Changes to a minibinder against PTS sugar transporter subunit IIB

The target is PTS sugar transporter subunit IIB from Priestia megaterium.

Target sequence: MIRIGLFNGGSMSDLMLLEKMGKYARENGVEAEIRGYAISEIENEVENIDVALLAPQLKFEMSSAQPLCIAKGVSMEVISAIDYRKMDGKKVLDDAIKLANTPTD

Starting binder: DSSEEEGGEFPYSAMSSREFLKLLRKMLALAEESERKGFTFEETKERLEKEFEGEPAFLNVIRNLRSKEDLEEMVAEIRAFLKENQ

This is the structural model for those sequences.
């Protein structure tokens, strides 16, 4: 079970992407737990996830978020603007699983 | 003695597509009603916050709306999503 946290900027698009990722996982038997969080929660939530995905509008939060993830061994990536705009739940989920299976550091 | 109300699978990934669509339709209906009644952006936002106070993810989105233009964009996104996922 891979634990994925999507850290969002508080838009409806964030919720819609989460729904599409979850729907794909359920329909295709992907063992992933997918949860959305506000970026302010990241310090507390890095202990509960394997992968942190940042919505593209949070690109500039990377410098503050990345050290927190590294300290806890959590893989982190900013979702591409194209994948986000398309709400490509499959692509985003697949990329997160690949990232979780690649050692951090 | 069980914790079914808090359900470990209930966060965003556990919400069914049917439940998500139901919440979107509720939000759209309230926003459209507010427009028909001529409510201000602030009045509409307060109504949405009250209606969704039990849904933290949706409440967070509503609280981040800063203008009528933000509200209109959200409504357009909801309409497009519902059309695609009927």

All structures and binding outcomes here come from prediction, and none from measurement.

Design 1. Carrying S16D/E77D, the binder probably binds about as well as the starting design. In helix 4, E77 hydrogen-bonds to target S13 and lies against target M16, while the shorter D77 only grazes them. Loop position 16 hardly reaches target E19 and R26 with either side chain, and binder A14 picks up target G22. The hydrogen bond to S13 looks dispensable. The starting sequence remains the working design.

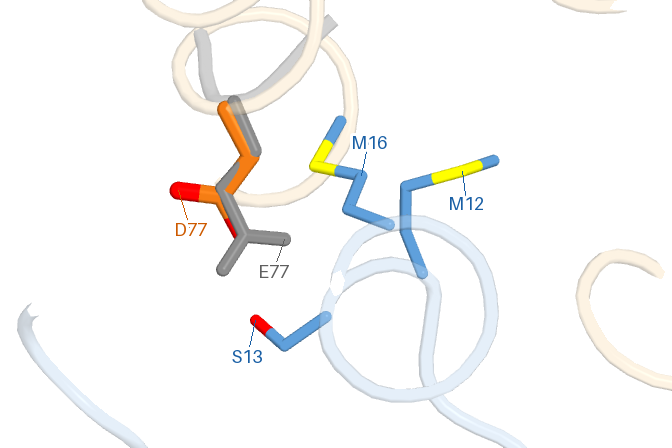
E77D beside target M12, S13 and M16, with the old side chain gray, the new one orange and target residues blue. Throughout, dashed lines are the polar contacts of just the one model drawn; the text counts only contacts that most of the models share.

Design 2. Following S17R/N60F, predicted binding is essentially unaltered. In helix 1, S17 hydrogen-bonds to target E19 and R26. R17 forms a salt bridge with E19 but brings its positive charge close to target K23. In helix 3, F60 covers target N8, G9, G10 and A38, where N60 only brushed G10. Binder N64 loses its hydrogen bond to the target backbone, and binder E84 its salt bridge with target K20. Gains and losses may cancel, and neither change is kept.

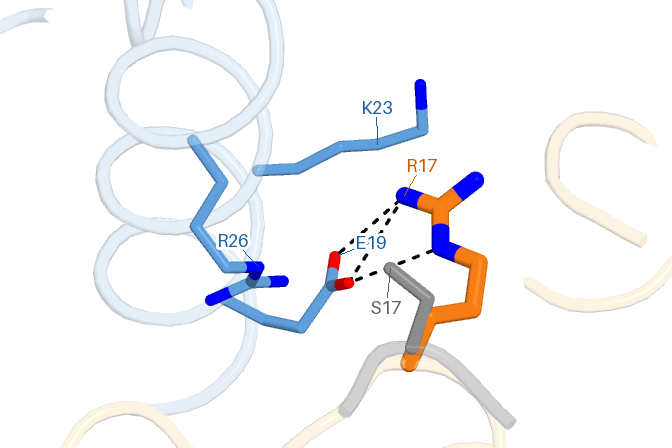
S17R with target E19, K23 and R26.

Design 3. Through P11S/Y12L the binder's N-terminal loop is modified, and its predicted affinity holds steady. Y12 rests on target L15, L18, R35 and G36. L12 keeps the two leucines and touches target E19, while S11 lies more closely against R35 than the proline does. Binder G8 and E9 also reach the target, though E9 comes near the like charge of target E45. An aromatic ring seems unnecessary at position 12. The working design stays as it is.

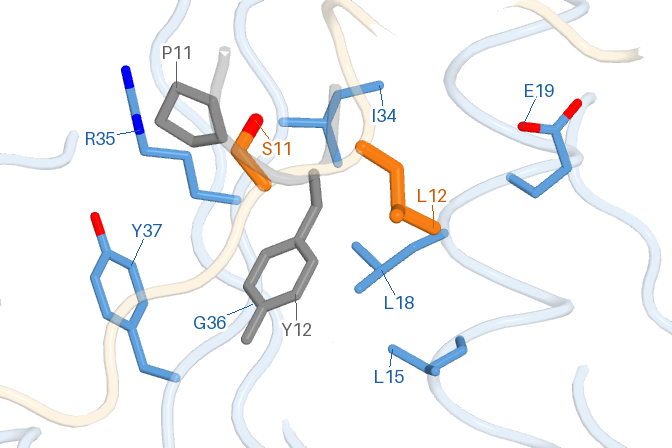
P11S/Y12L with target L15, L18, E19, R35 and G36.

Design 4. Carrying E77L, the binder is probably stronger than the working design. Leucine gives up the hydrogen bond to target S13 and keeps the packing against target M16. Methionine offers a nonpolar surface, so the likely benefit is that a hydrocarbon side chain covers it without holding a charge partly away from water. This becomes the working design.

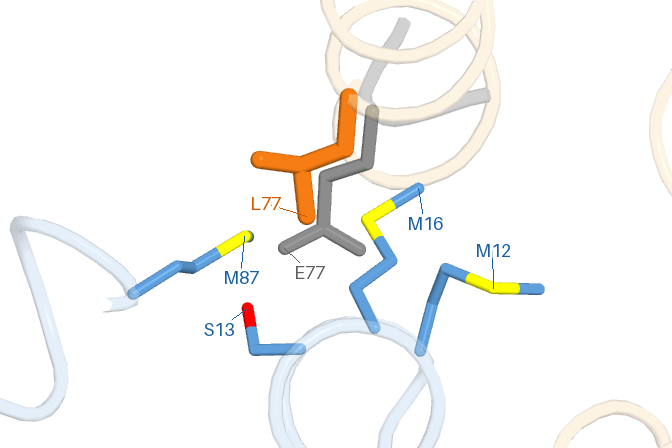
E77L with target M12, S13, M16 and M87.

Design 5. Following I78W/N85E, predicted binding is reduced. In helix 4, I78 touches both target M12 and M16, whereas W78 touches only M12. E85 gains a salt bridge with target K23, but in helix 3 binder F58 loses M12 and binder N64 loses its hydrogen bonds to the backbone of target G9 and G10. The bulky tryptophan may disturb the fit around M12, although its effect is not separated from that of N85E. Both changes are dropped.

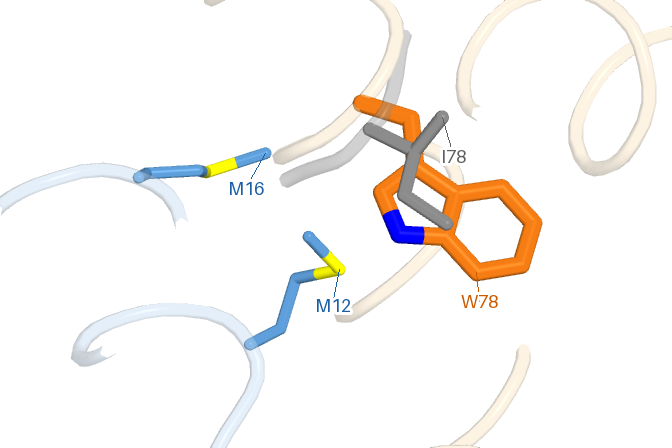
I78W with target M12 and M16.

Design 6. With F58H/F81L, predicted affinity falls sharply. In the working design, F58 in helix 3 covers target M12 and L15, and F81 in helix 4 covers target M16 and K20. The variant cannot be placed on the target with confidence, so there are no new contacts to read. A polar histidine and a smaller leucine plausibly cover these mostly nonpolar surfaces less well, but this pair cannot show which matters more. Neither is kept.

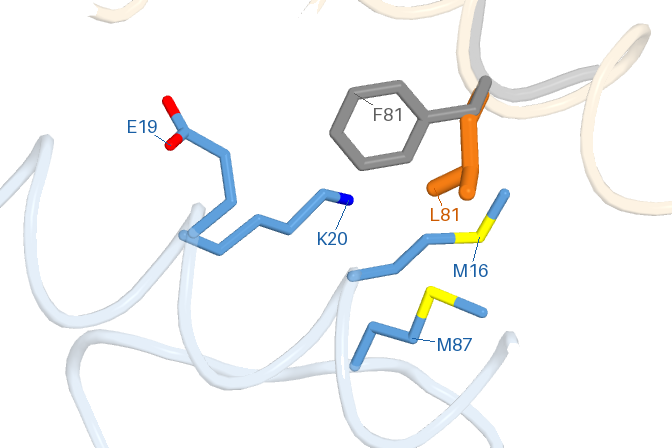
F81L with target M16, E19, K20 and M87, the variant overlaid on the earlier design's pose.

Design 7. Carrying S17A/F20R, the binder is probably much weaker than the working design. Alanine has no hydroxyl for the hydrogen bonds that S17 makes to target E19 and R26. F20, also in helix 1, lies across target L15, M16 and E19. R20 instead touches target L18, forms a salt bridge with E19 and hydrogen-bonds to the backbone of target I34. The binder shifts, and its M27 leaves target M12. The new polar contacts apparently cannot make up for what is lost, and the pair is discarded.

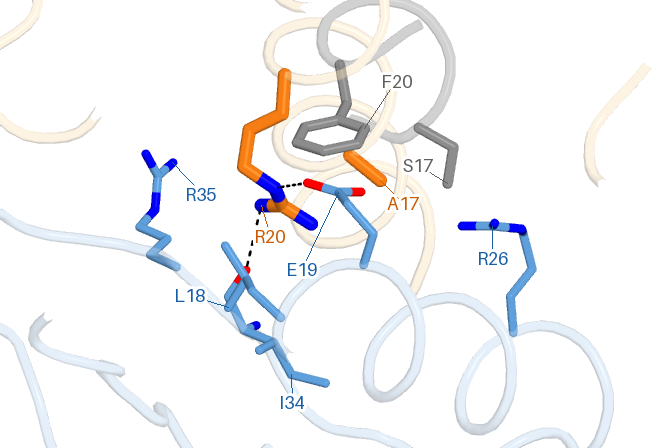
S17A/F20R with target L18, E19, R26 and I34, the old binder overlaid on the new pose.

Design 8. Following F20P, predicted binding is reduced. P20 touches target L18 and E19 but lacks the phenylalanine's contacts with target L15 and M16. The binder again moves, with its A57 and N60 bonding to target N8, its Y12 leaving L15 and L18, and its S17 losing the hydrogen bond to E19. Proline can distort a helix, but since both replacements at position 20 come with a shift, the ring itself probably helps seat the binder. F20 stays.

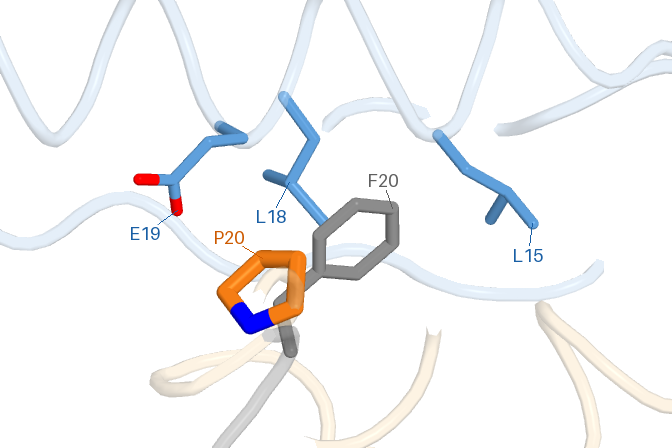
F20P with target L15, L18 and E19, the old binder overlaid on the new pose.

Design 9. Through E9W/F10D the N-terminal loop is modified, and predicted affinity holds steady. Position 9 makes no lasting contact as either glutamate or tryptophan. F10 lies against G36 and Y37 on a target strand, while D10 forms a salt bridge with the neighboring target R35. In this setting the loop seems able to trade ring packing for a charge pair at little cost. The changes are not carried forward.

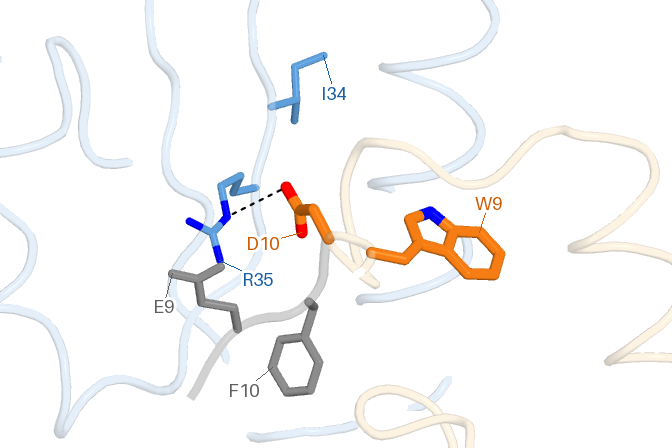
E9W/F10D with target I34 and R35, the old binder overlaid on the new pose.

Design 10. Carrying F58H/L77S, the binder is probably far weaker than the working design. H58 keeps target L15 but loses target M12, and the small, polar S77 scarcely reaches target M16, which L77 covers. The binder shifts, and its Y12 and N64 lose contacts too. Both designs containing F58H fare very poorly, which casts suspicion on the histidine, but each also shrinks a side chain facing M16. The working design keeps F58 and L77.

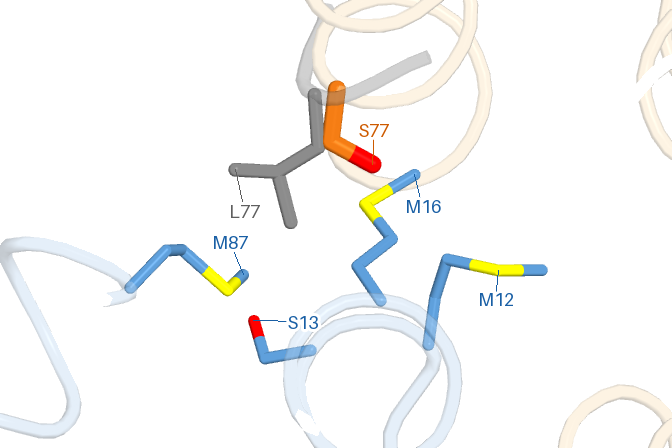
L77S with target M12, S13, M16 and M87.

Design 11. Following V61F, predicted binding is reduced. In helix 3, V61 fits against target S11, M12 and L15. F61 retains the first two but loses L15, and the nearby binder F58 comes off both M12 and L15. Binder F10 moves onto target L15 and L18, and binder E9 pairs with target R35, without making up the difference. The ring is likely too large for this spot and crowds its neighbor away from the target. V61 stays.

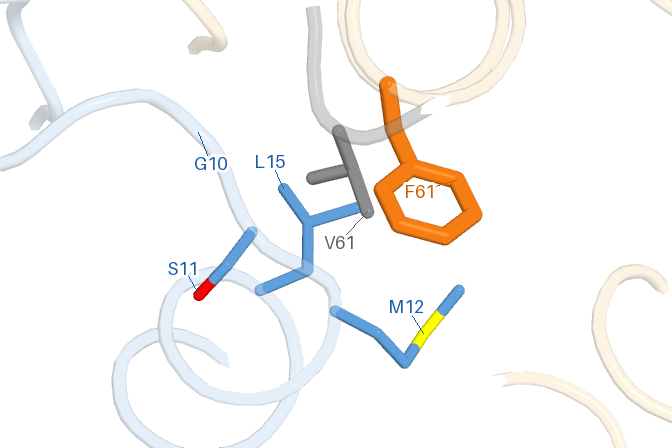
V61F with target G10, S11, M12 and L15.

Design 12. With N60T/E84N, predicted affinity holds steady. Position 60 only skims target G10 as either asparagine or threonine. In helix 4, N84 gives up the salt bridge that E84 makes with target K20 and finds no other stable contact. As in design 2, this bridge goes without a net penalty, perhaps because water competes well for charges at the edge of an interface. Neither change is adopted.

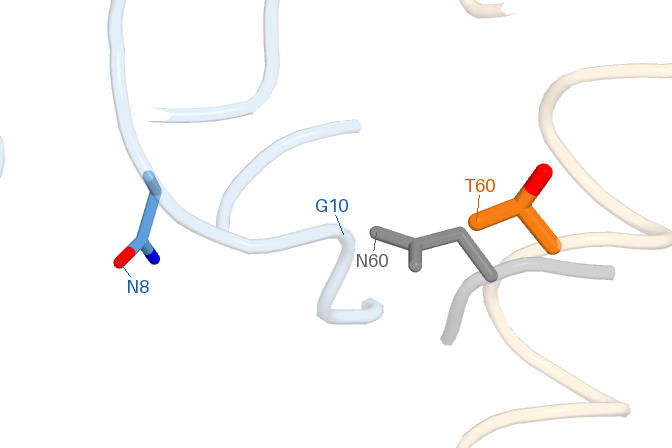
N60T with target N8 and G10.

Design 13. Carrying P11N/S17T, the binder is probably stronger than the working design. P11 has no persistent contact here, whereas N11 lies against target E33 and R35 and hydrogen-bonds to the backbone of target I34. Binder Y12 leaves target L15, pairs backbone to backbone with I34 and bonds to target R26. T17 keeps the serine's hydrogen bonds to target E19 and R26 and adds packing on E19 and K23. Either the loop's grip on the strand or threonine's extra methyl group could explain the gain. Both changes enter the working design.

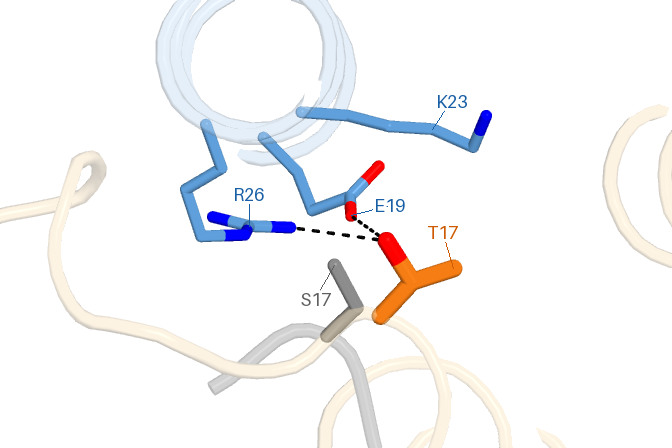
S17T with target E19, K23 and R26.

Design 14. Following F81L/E84Q, predicted binding is reduced. F81 spans target M16 and K20, but L81 reaches only M16. Q84 also loses the salt bridge to K20, so neither position now holds that lysine. Since design 12 tolerates a neutral amide at position 84, the missing ring is the likelier cause, though the two losses may compound. Both changes are dropped.

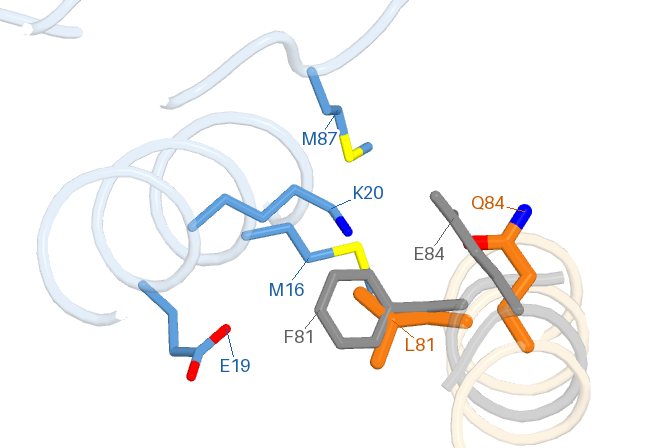
F81L/E84Q with target M16, E19, K20 and M87.

Design 15. Through Y12A/M74D the loop and helix 4 are modified, and predicted affinity rises. A12 loses the tyrosine's contact with target E19 but still touches target L18 and I34 and keeps its backbone hydrogen bonds to R26 and I34. Binder F10 settles onto target L15 and L18 and pairs backbone to backbone with target G36, while binder N11 lets go of E33 and I34. The small alanine may make room for F10. D74 touches target M12 as M74 does, and the contacts do not explain why a charge is accepted there. The pair joins the working design.

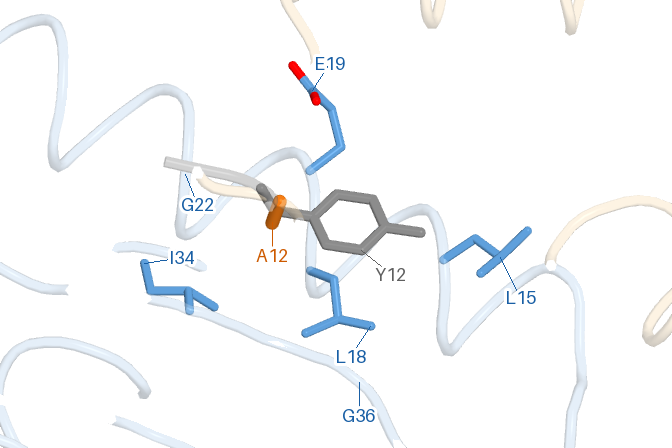
Y12A with target L15, L18, E19, I34 and G36.

Design 16. Carrying E5G/Q86D, the binder is probably no different in strength from the working design. Both positions lie in loops at the ends of the chain, and neither makes a stable contact with the target before or after the change. That likely explains why they matter so little. The working design is unchanged.

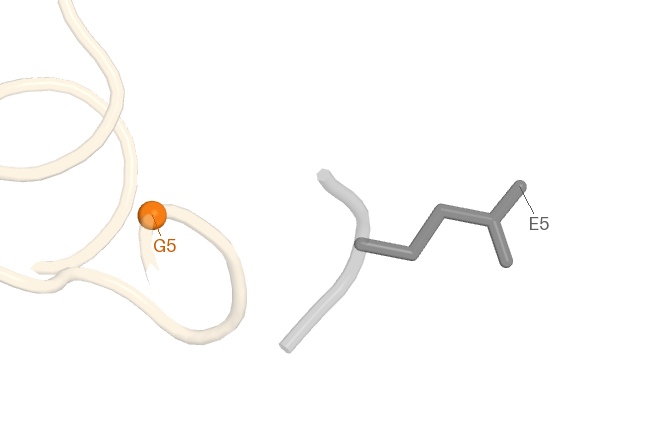
E5G, with the old binder overlaid on the new pose and no target residue near enough to draw.

Design 17. Following E9Q/L77W, predicted binding is reduced. Q9 rests against target Y37 just as E9 does. W77 keeps target M16 and extends to target S13 and M87, so lost contacts do not explain the result. Tryptophan may be too bulky to sit well here, but the removal of charge at position 9 could also contribute. Neither change is kept.

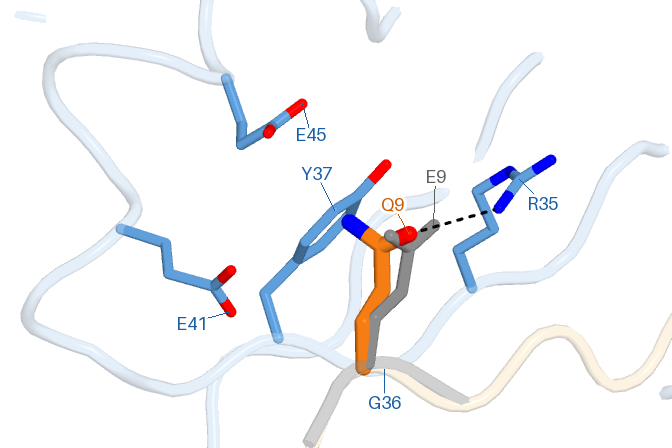
E9Q with target R35, Y37, E41 and E45.

The best design overall is design 15, which carries P11N/Y12A/S17T/M74D/E77L. It is predicted to bind far better than the starting design, and its interface is modelled with confidence.

Final binder: DSSEEEGGEFNASAMSTREFLKLLRKMLALAEESERKGFTFEETKERLEKEFEGEPAFLNVIRNLRSKEDLEEDVALIRAFLKENQ

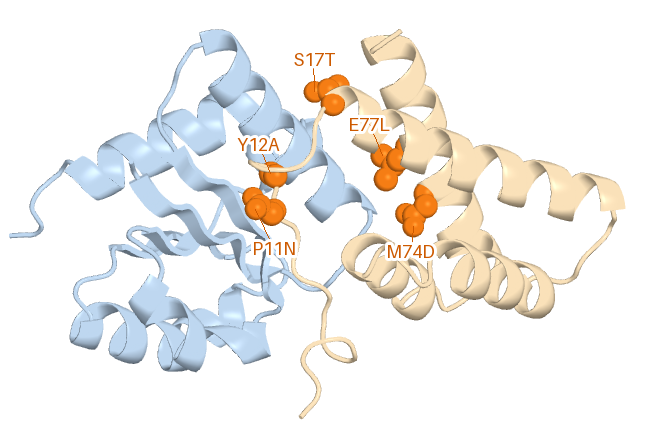
The whole final complex, with the target pale blue, the binder pale orange and the side chains that differ from the start as orange spheres.

The predictions favor a close, mostly nonpolar fit around target M12, L15 and M16, supplied by binder F20, L24, M27, A57, F58, V61, L77, I78 and F81. They favor phenylalanine at 20, 58 and 81, and moderately sized aliphatic side chains at 61, 77 and 78. Of these positions, only 20, 61 and 77 are tested by single changes.

Beside this patch, they favor threonine at binder position 17, whose hydroxyl meets target E19 and R26. They also favor a binder loop that pairs backbone to backbone with target I34 and G36, with N11 against target R35, a small residue at 12 and F10 on target L15 and L18.

The predictions argue against proline or arginine at 20, histidine at 58, and large rings at 61, 77 or 78. New salt bridges do not rescue designs that lose central packing, and the binder's chain ends and position 60 appear to offer little.